User: How does an antibody grip a site made mostly of strands, where greasy side chains lie beside acidic ones and glycines leave the backbone exposed? The target is a FimD/PapC C-terminal domain-containing protein from Pseudomonadota, and the binder is an antibody Fv.

Target: VYHHRLFATVPVLGHIRLADSTSPPFGSMVVSGKTGRTAGMVGDDGLVYLTGLSGEDRRTLDVSWNGRTHCRLTLPESADLSRGPLLLPCR

Starting design: VH: EVQLVESGGSVVQPGRALRLSCAASGITLSSVAMYWVRQAPGKGLEWLGVIRTHGGRTYYADSVKGRFTISRDNSKNTLYLQMNSLRIEDTAVYYCAKGGDPYSPKHFAIDVWGQGTTVTVSS VL: QSVLTQPRSVSGSPGQSVTISCTGTSSDVGNLEFVSWYQQHPGKAPKFMIYDVSKRASGVPDRFSGSKSGNTASLIISGLQAEDEADYYCSSLGSGGTTVFGGGTQLTVL

In silico complex, binder last:
Amino acid sequence: VYHHRLFATVPVLGHIRLADSTSPPFGSMVVSGKTGRTAGMVGDDGLVYLTGLSGEDRRTLDVSWNGRTHCRLTLPESADLSRGPLLLPCR
Amino acid sequence: EVQLVESGGSVVQPGRALRLSCAASGITLSSVAMYWVRQAPGKGLEWLGVIRTHGGRTYYADSVKGRFTISRDNSKNTLYLQMNSLRIEDTAVYYCAKGGDPYSPKHFAIDVWGQGTTVTVSS
Amino acid sequence: QSVLTQPRSVSGSPGQSVTISCTGTSSDVGNLEFVSWYQQHPGKAPKFMIYDVSKRASGVPDRFSGSKSGNTASLIISGLQAEDEADYYCSSLGSGGTTVFGGGTQLTVL
Repeated sequence: VYHHRLFATVPVLGHIRLADSTSPPFGSMVVSGKTGRTAGMVGDDGLVYLTGLSGEDRRTLDVSWNGRTHCRLTLPESADLSRGPLLLPCR
Repeated sequence: EVQLVESGGSVVQPGRALRLSCAASGITLSSVAMYWVRQAPGKGLEWLGVIRTHGGRTYYADSVKGRFTISRDNSKNTLYLQMNSLRIEDTAVYYCAKGGDPYSPKHFAIDVWGQGTTVTVSS
Repeated sequence: QSVLTQPRSVSGSPGQSVTISCTGTSSDVGNLEFVSWYQQHPGKAPKFMIYDVSKRASGVPDRFSGSKSGNTASLIISGLQAEDEADYYCSSLGSGGTTVFGGGTQLTVL
């Protein structure tokens, strides 16, 4: 088993959508709740390019703006994360 | 080939207004972020503001907020900078520029620049 | 009040390498996750060189490279040539959807 390959470098491209179907503001940060590392920054229309993800990071990604965490990303469980752009709900 | 051509720069007195234009070819302006950046003589680049693709939201540097307004006319594929209450320190070359492709890491970069138009504010 | 600090000037001889640094302040603005670099020759518009810390723009020679360590990004120019003499600016995303430029670095080729 290649444990270091669980930290795949393949980026995830997607559109973040809030519960009300809107997008986070441009410049919102996506941060690992586990490590505190920035995984990406939100562009126009909720577009985000996530990098440096580990398997554990996938379940702990928080989206923050105005100094406050507003929601947590839900990544597809078994989808091919390399085939973006994906729909990325944030609850 | 994307080209951006600024116009409207002139010599004006303090307190006056001026509108700059940026005509774009080779790209639809509404599909990318559009920026205004200025450079005072002998000084560095100063970001002034941006109009984003989604929702047309605008953001401004504190130095010009409330005095400058960025807008675009999609039918003319033209970006504008309305400058009100001009001050001597607004003297600069003004560049329009476009953001990179939204679906790449270039999205956060400024990839094509115009050649600039000069505004001189003097009494 | 630039939150991205660059040296005012650097110099090098043809064929050598130079490094231009760009340091963000840690507490306010200047997340270095998506640093870009621009070259500006006198009297000309800035030219897009590097994006996303280390990726070269189309047509930029591979002797230009970028990196980041901590809150400092670097532009490295190897095999220095006379035409590299120019001003260089770093840029990053600031707070509230803004963009920040460094103060610029004048590169002289001796």

Expert: It has to cover the nonpolar surface while giving partners to the polar groups it takes out of water. All structures and outcomes here are computed from models of the complex, not measured. H: and L: mark the heavy and light chains, target residues have no prefix, and numbering is sequential along each chain.

At the start, H:Phe108 lies across Phe26, Met41, Val42 and Gly43. Asp44 forms a salt bridge with H:Arg52 and hydrogen bonds with H:Thr53 and H:His107. H:Tyr103 rests against Leu13 and Leu47, while the light chain gathers around Met41. Each round is compared with the parent sequence, the best design so far.

User: What does H:Y103I + L:G97Y do?

Expert: Predicted affinity falls sharply. H:Tyr103 in CDR-H3 gives up the ring that covers Leu13 and Leu47, and L:Gly97 in CDR-L3, which grazes Phe26, gains a bulky one. The variant cannot be placed reliably on the target, so lost packing and crowding are only possible explanations. Neither edit is kept.

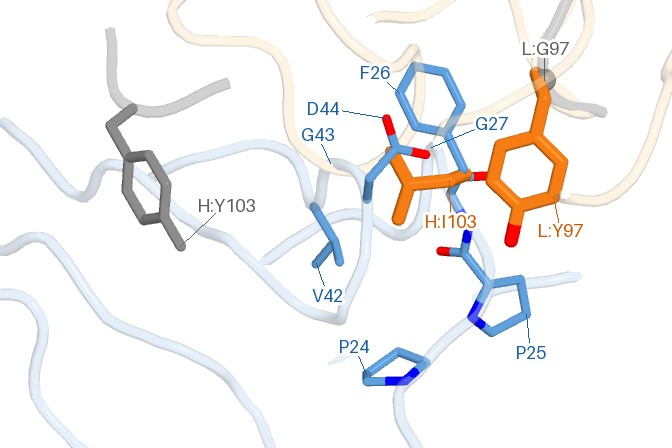
H:Y103I + L:G97Y laid onto the parent's pose near Phe26 and Asp44, with old side chains gray, new ones orange and target residues blue. These views use one predicted model apiece and draw its polar contacts as dashes; a bond that most other predictions lack is treated as absent in the text.

User: And H:Y103E + L:L93Q + L:G97A?

Expert: Predicted affinity is essentially unchanged, and the parent sequence stays. H:Glu103 only brushes Leu13, His15, Leu47 and Pro85. In CDR-L3, L:Gln93 keeps the leucine's contact with Met41 but loses Phe26, which L:Ala97 now meets. The added methyl group may offset losses elsewhere.

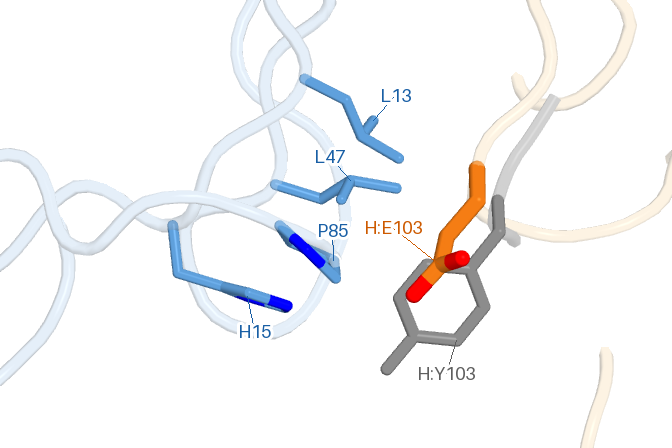
H:Y103E beside Leu13, His15, Leu47 and Pro85.

User: What about H:S104T + L:F34Y?

Expert: This is expected to be a stronger binder, and it becomes the parent sequence. Neither serine nor threonine at H:104 contacts the target consistently. In CDR-L1, L:Tyr34 retains the phenylalanine's packing against Met41 and adds hydrogen bonds to the backbone of Met41 and Tyr49. A hydroxyl that satisfies exposed backbone is the likelier explanation, although the edits are not tested separately.

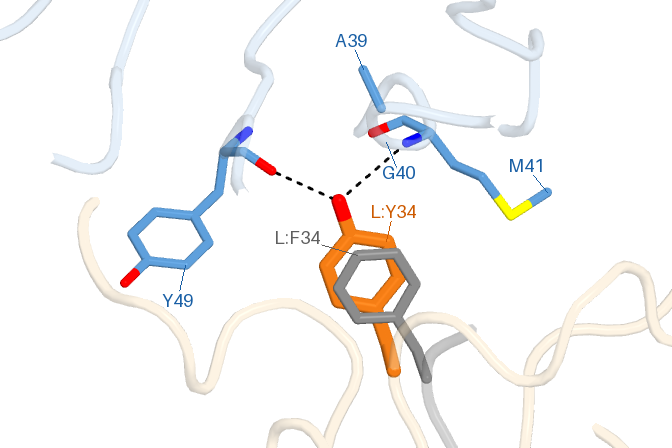
L:F34Y with Ala39, Gly40, Met41 and Tyr49.

User: How does H:R52K + H:Y59D fare?

Expert: It is expected to be a much weaker binder and is dropped. In the parent's CDR-H2, H:Arg52 leans on Phe26 while pairing with Asp44, and H:Tyr59 skims Phe26. No dependable binding mode emerges for the variant. Lysine keeps the charge but lacks arginine's flat, branched tip, and the new aspartate may be unwelcome near an acidic patch.

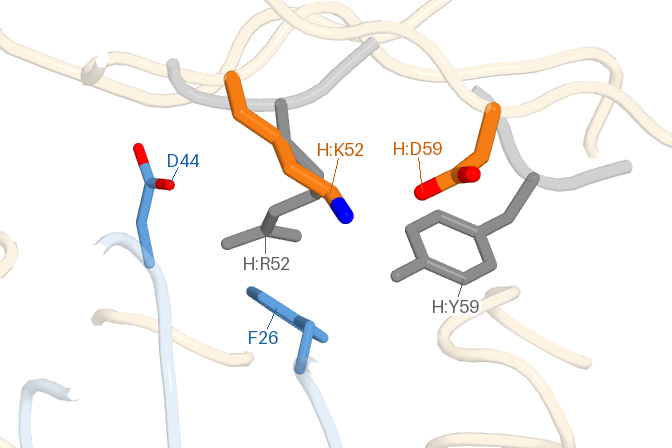
H:R52K + H:Y59D near Phe26 and Asp44.

User: What happens with H:H107K + L:Y34F?

Expert: Predicted affinity falls steeply, so the parent sequence stands. H:His107 in CDR-H3 fits against Gly43 and hydrogen-bonds to Asp44, while L:Tyr34 bonds to target backbone. The variant's placement is uncertain. The starting design docks with L:Phe34, so suspicion leans toward the lysine, which may not reproduce the histidine ring's geometry despite its complementary charge.

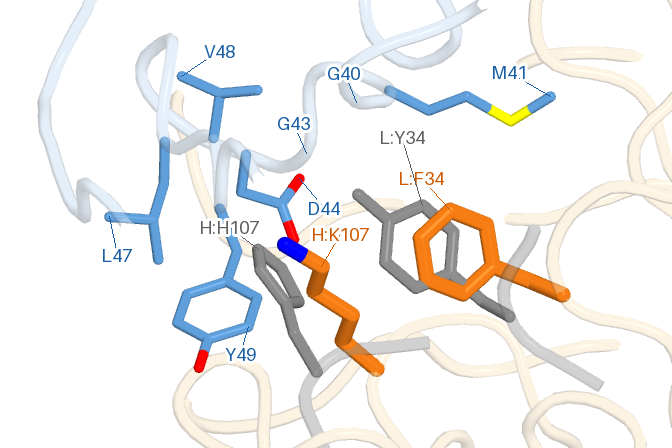
H:H107K + L:Y34F with Met41, Gly43, Asp44 and Tyr49.

User: And H:R57M + H:Y103L?

Expert: A far weaker binder is expected, and both edits are discarded. H:Arg57 in CDR-H2 has no lasting target contact, whereas H:Tyr103 covers Leu13, Leu47 and Pro85 in this parent. Leucine is hydrophobic but may be too short to span them. Without a trustworthy model of the variant, an indirect effect of losing the arginine remains possible too.

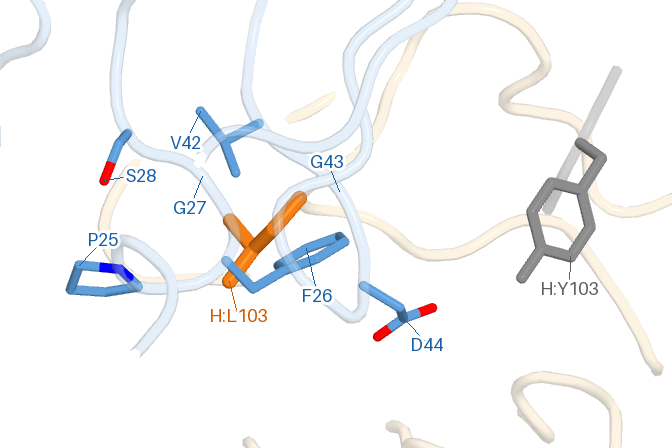
H:Y103L superimposed on the parent's pose, with Phe26, Val42, Gly43 and Asp44.

User: What comes of H:Y59L + H:P102M?

Expert: Predicted affinity rises, and both edits enter the parent sequence. H:Pro102 in CDR-H3 only grazes Leu47, but methionine settles against Asp44, Asp45 and Leu47, plausibly because its long, flexible chain can follow the surface. H:Leu59 gives up the tyrosine's faint contact with Phe26.

Neighbors adjust as well. H:Tyr103 gains packing and a hydrogen bond with His15, while H:Pro105 leaves Tyr49 and L:Tyr34 loses its backbone hydrogen bonds. The gain may reflect this whole rearrangement.

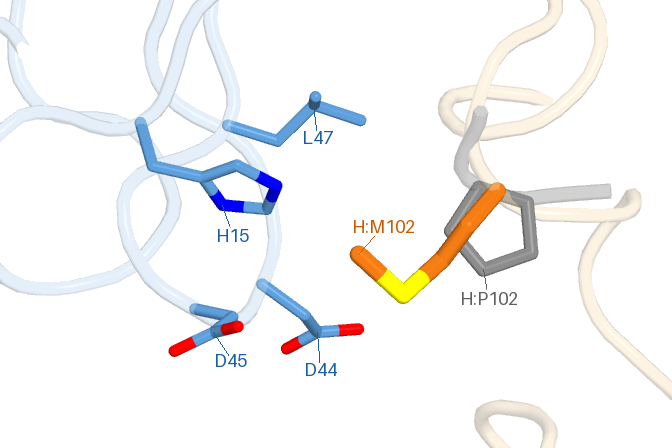
H:P102M among His15, Asp44, Asp45 and Leu47.

User: How about H:T53I + L:G97L?

Expert: This is expected to be a weaker binder and is not kept. In CDR-H2, isoleucine replaces the hydrogen bond from H:Thr53 to Asp44 with nonpolar contact. L:Leu97 presses on Phe26 and Gly27, which glycine only brushes. Placing hydrocarbon against a carboxylate may cost more than the extra packing returns.

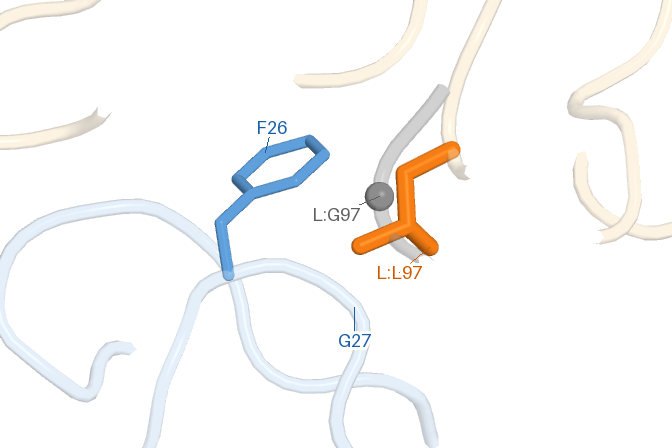
L:G97L next to Phe26 and Gly27.

User: What does H:Y103F + H:P105H give?

Expert: A large fall in predicted affinity, leaving the parent sequence as it is. H:Phe103 lacks the hydroxyl for bonding to His15 and sits against Leu13 and Tyr49. H:His105 hydrogen-bonds to Thr51, where proline has no stable contact.

The binder also shifts. The light chain picks up Met29 and Gly27, but CDR-H2 loses its salt bridge and hydrogen bond to Asp44 and its contact with Asp45. The new contacts apparently cannot replace that hold on the acidic patch.

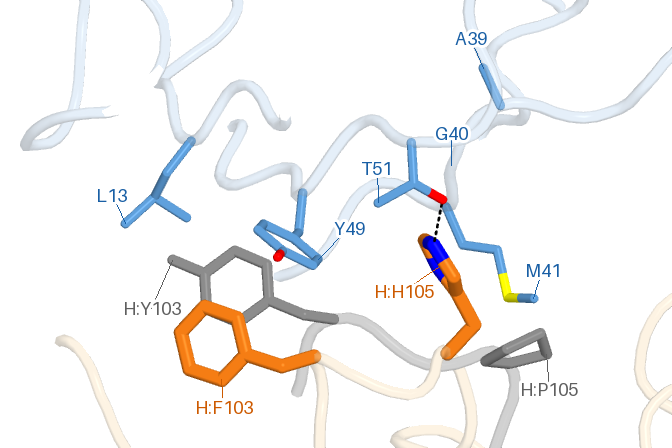
H:Y103F + H:P105H near Leu13, Tyr49 and Thr51, with the parent laid onto the variant's pose.

User: And H:T53I + H:M102P + H:Y103D?

Expert: Predicted affinity falls a long way, and nothing carries forward. The edits remove the threonine hydroxyl that bonds to Asp44, the methionine lying along Asp44, Asp45 and Leu47, and the tyrosine spanning Leu13, His15 and Leu47. They also add negative charge near an acidic surface. The variant has no convincing placement, so these possible costs cannot be separated.

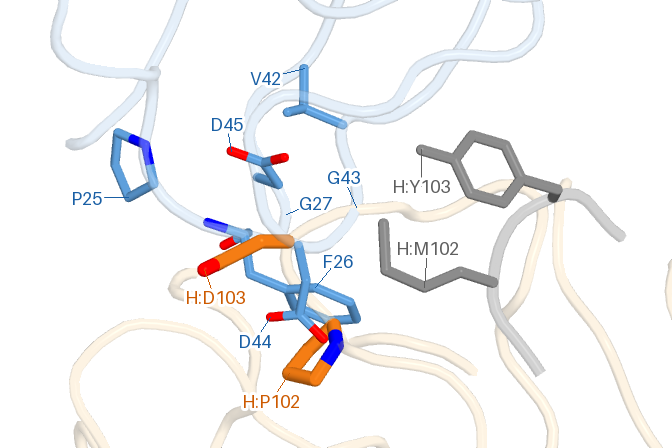
H:M102P + H:Y103D overlaid on the parent's pose, with Phe26, Asp44 and Asp45.

User: What is the effect of H:P105V + H:F108G?

Expert: The variant is expected to be a much weaker binder and is set aside. H:Pro105 makes no persistent contact in the parent, but H:Phe108, also in CDR-H3, covers Phe26 and the stretch from Met41 to Gly43. Glycine there probably leaves a central gap and loosens the loop, though no reliable complex is available to show it.

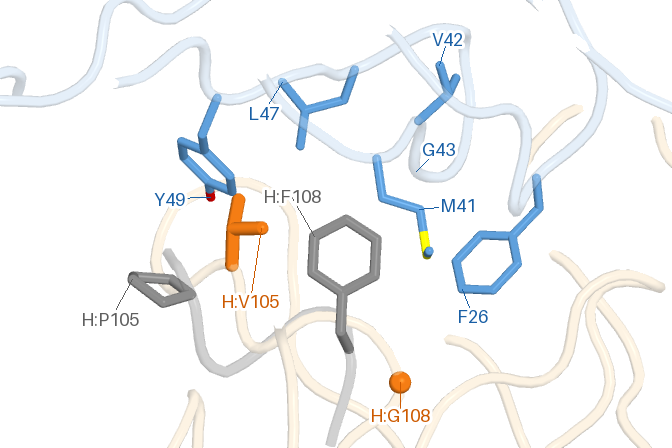
H:P105V + H:F108G laid onto the parent's pose, with Phe26, Met41, Val42, Gly43 and Tyr49.

User: What about L:E33D + L:L93A + L:G96N?

Expert: Predicted affinity rises, making this the parent sequence. In CDR-L1, the shorter L:Asp33 loses the glutamate's contact with Met41. In CDR-L3, L:Ala93 keeps Met41 but releases Phe26, and L:Asn96 lightly touches Phe26 and Asn66, where glycine has no regular partner. H:Thr53 also loses its hydrogen bond to Asp44. These changes are mostly losses and do not explain the improvement.

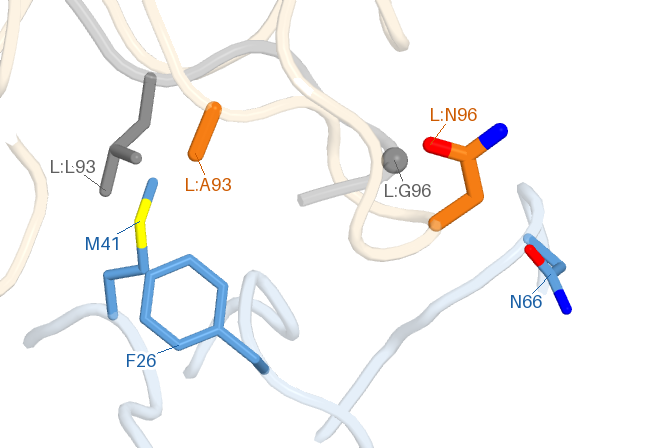
L:L93A + L:G96N with Phe26, Met41 and Asn66.

User: How does H:T53S + H:M102P + H:H107Q turn out?

Expert: A much weaker binder is expected, so the parent sequence is retained. H:Ser53 skims Asp44 just as threonine does. Proline reduces the methionine's packing against Asp44 and Leu47 to a slight touch on Leu47. H:Gln107 merely brushes Gly43 and Tyr49, without the histidine's hydrogen bond to the Asp44 backbone. H:Pro105 regains Tyr49, but H:Tyr103 loses its bond to His15. A looser fit of CDR-H3 seems the likely cause.

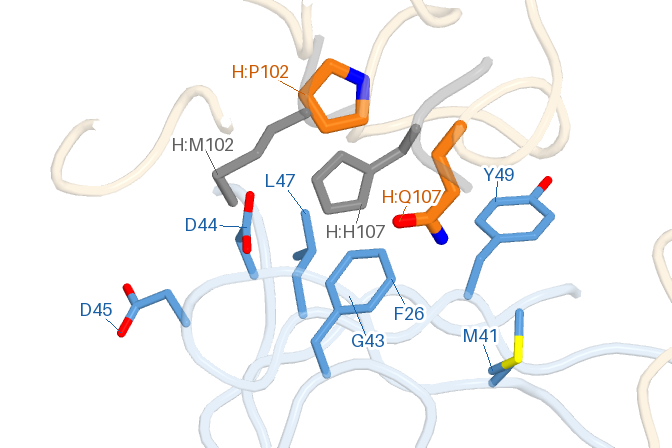
H:M102P + H:H107Q near Gly43, Asp44, Leu47 and Tyr49.

User: And H:A33S + H:G55R + L:L32R?

Expert: Predicted affinity falls heavily, and the edits are dropped. H:Ala33 in CDR-H1 only grazes Asp44, while H:Gly55 in CDR-H2 and L:Leu32 in CDR-L1 have no sustained target contact. The variant cannot be positioned with confidence, and the old contacts offer little explanation. The bulky arginines might disturb the shapes of their loops.

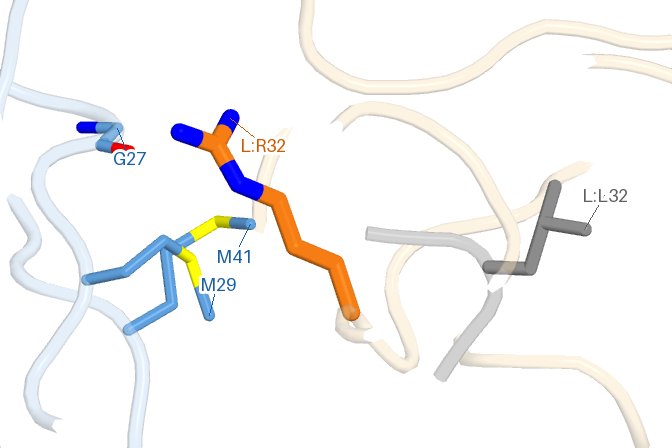
L:L32R superimposed on the parent's pose, with Gly27, Met29 and Met41.

User: What follows from H:Y103K + H:T104A + L:N96R?

Expert: This is expected to be a far weaker binder, and the parent sequence stays. H:Lys103 only skims Leu13 and Pro85, losing the tyrosine's packing and its bond to His15. H:Ala104 gains a faint touch on Leu13, and L:Arg96 brushes Phe26 and Gly27 instead of Phe26 and Asn66. The binder shifts, bringing H:Thr53 into hydrogen bonding with Asp44 while H:His107 loses its hold on Gly43 and Asp44. The CDR-H2 gain seems too small to repay the CDR-H3 losses.

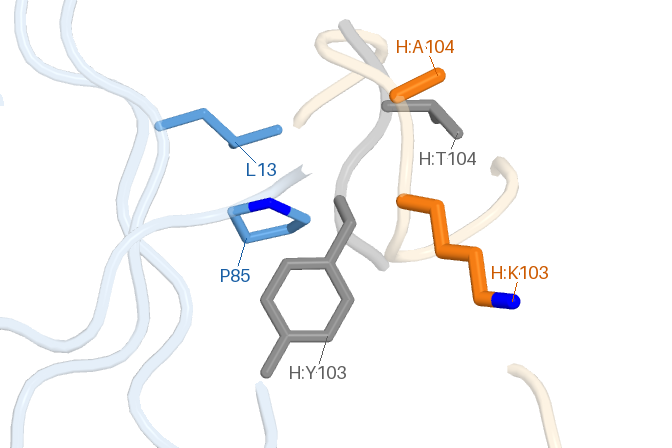
H:Y103K + H:T104A near Leu13 and Pro85, with the parent laid onto the variant's pose.

User: Which design is best overall?

Expert: The one carrying H:Y59L + H:P102M + H:S104T + L:E33D + L:F34Y + L:L93A + L:G96N. It is expected to be a much stronger binder than the starting design, with moderate confidence in its modelled interface.

Final design: VH: EVQLVESGGSVVQPGRALRLSCAASGITLSSVAMYWVRQAPGKGLEWLGVIRTHGGRTLYADSVKGRFTISRDNSKNTLYLQMNSLRIEDTAVYYCAKGGDMYTPKHFAIDVWGQGTTVTVSS VL: QSVLTQPRSVSGSPGQSVTISCTGTSSDVGNLDYVSWYQQHPGKAPKFMIYDVSKRASGVPDRFSGSKSGNTASLIISGLQAEDEADYYCSSAGSNGTTVFGGGTQLTVL

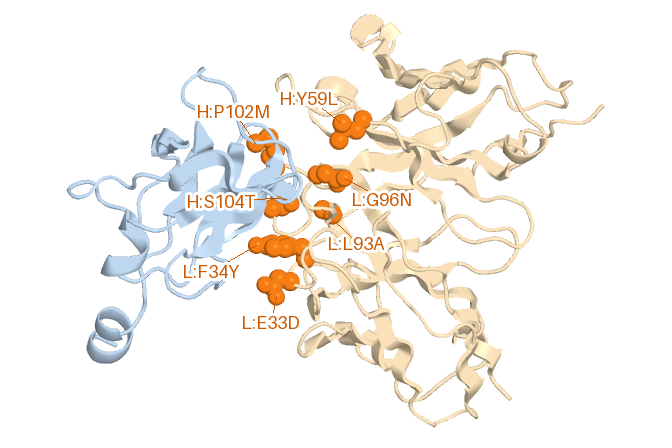
The whole final complex, with the target pale blue, the binder pale orange and side chains that differ from the start as orange spheres.

User: So what does this target want from a binder?

Expert: The predictions favor an aromatic ring at H:108 over Phe26 and the Met41 to Gly43 stretch, together with well-shaped polar partners for Asp44: arginine at H:52 for its charge and histidine at H:107 for its backbone. Toward Leu47, they favor a flexible methionine at H:102 and a tyrosine at H:103 that also covers Leu13 and bonds to His15. Around Met41, the best design has tyrosine at L:34, offering both packing and a backbone hydrogen bond, while alanine suffices at L:93.

They disfavor variants that strip the H:108 ring, substitute lysine for the Asp44 partners, restore proline at H:102, put isoleucine at H:53 or add large side chains at L:97. Replacing H:Tyr103 usually accompanies a large predicted loss, although the round with glutamate there holds level. Because every round combines edits, these preferences are inferences, and they point toward preserving the grip around Phe26 and Asp44 while refining the packing beside it.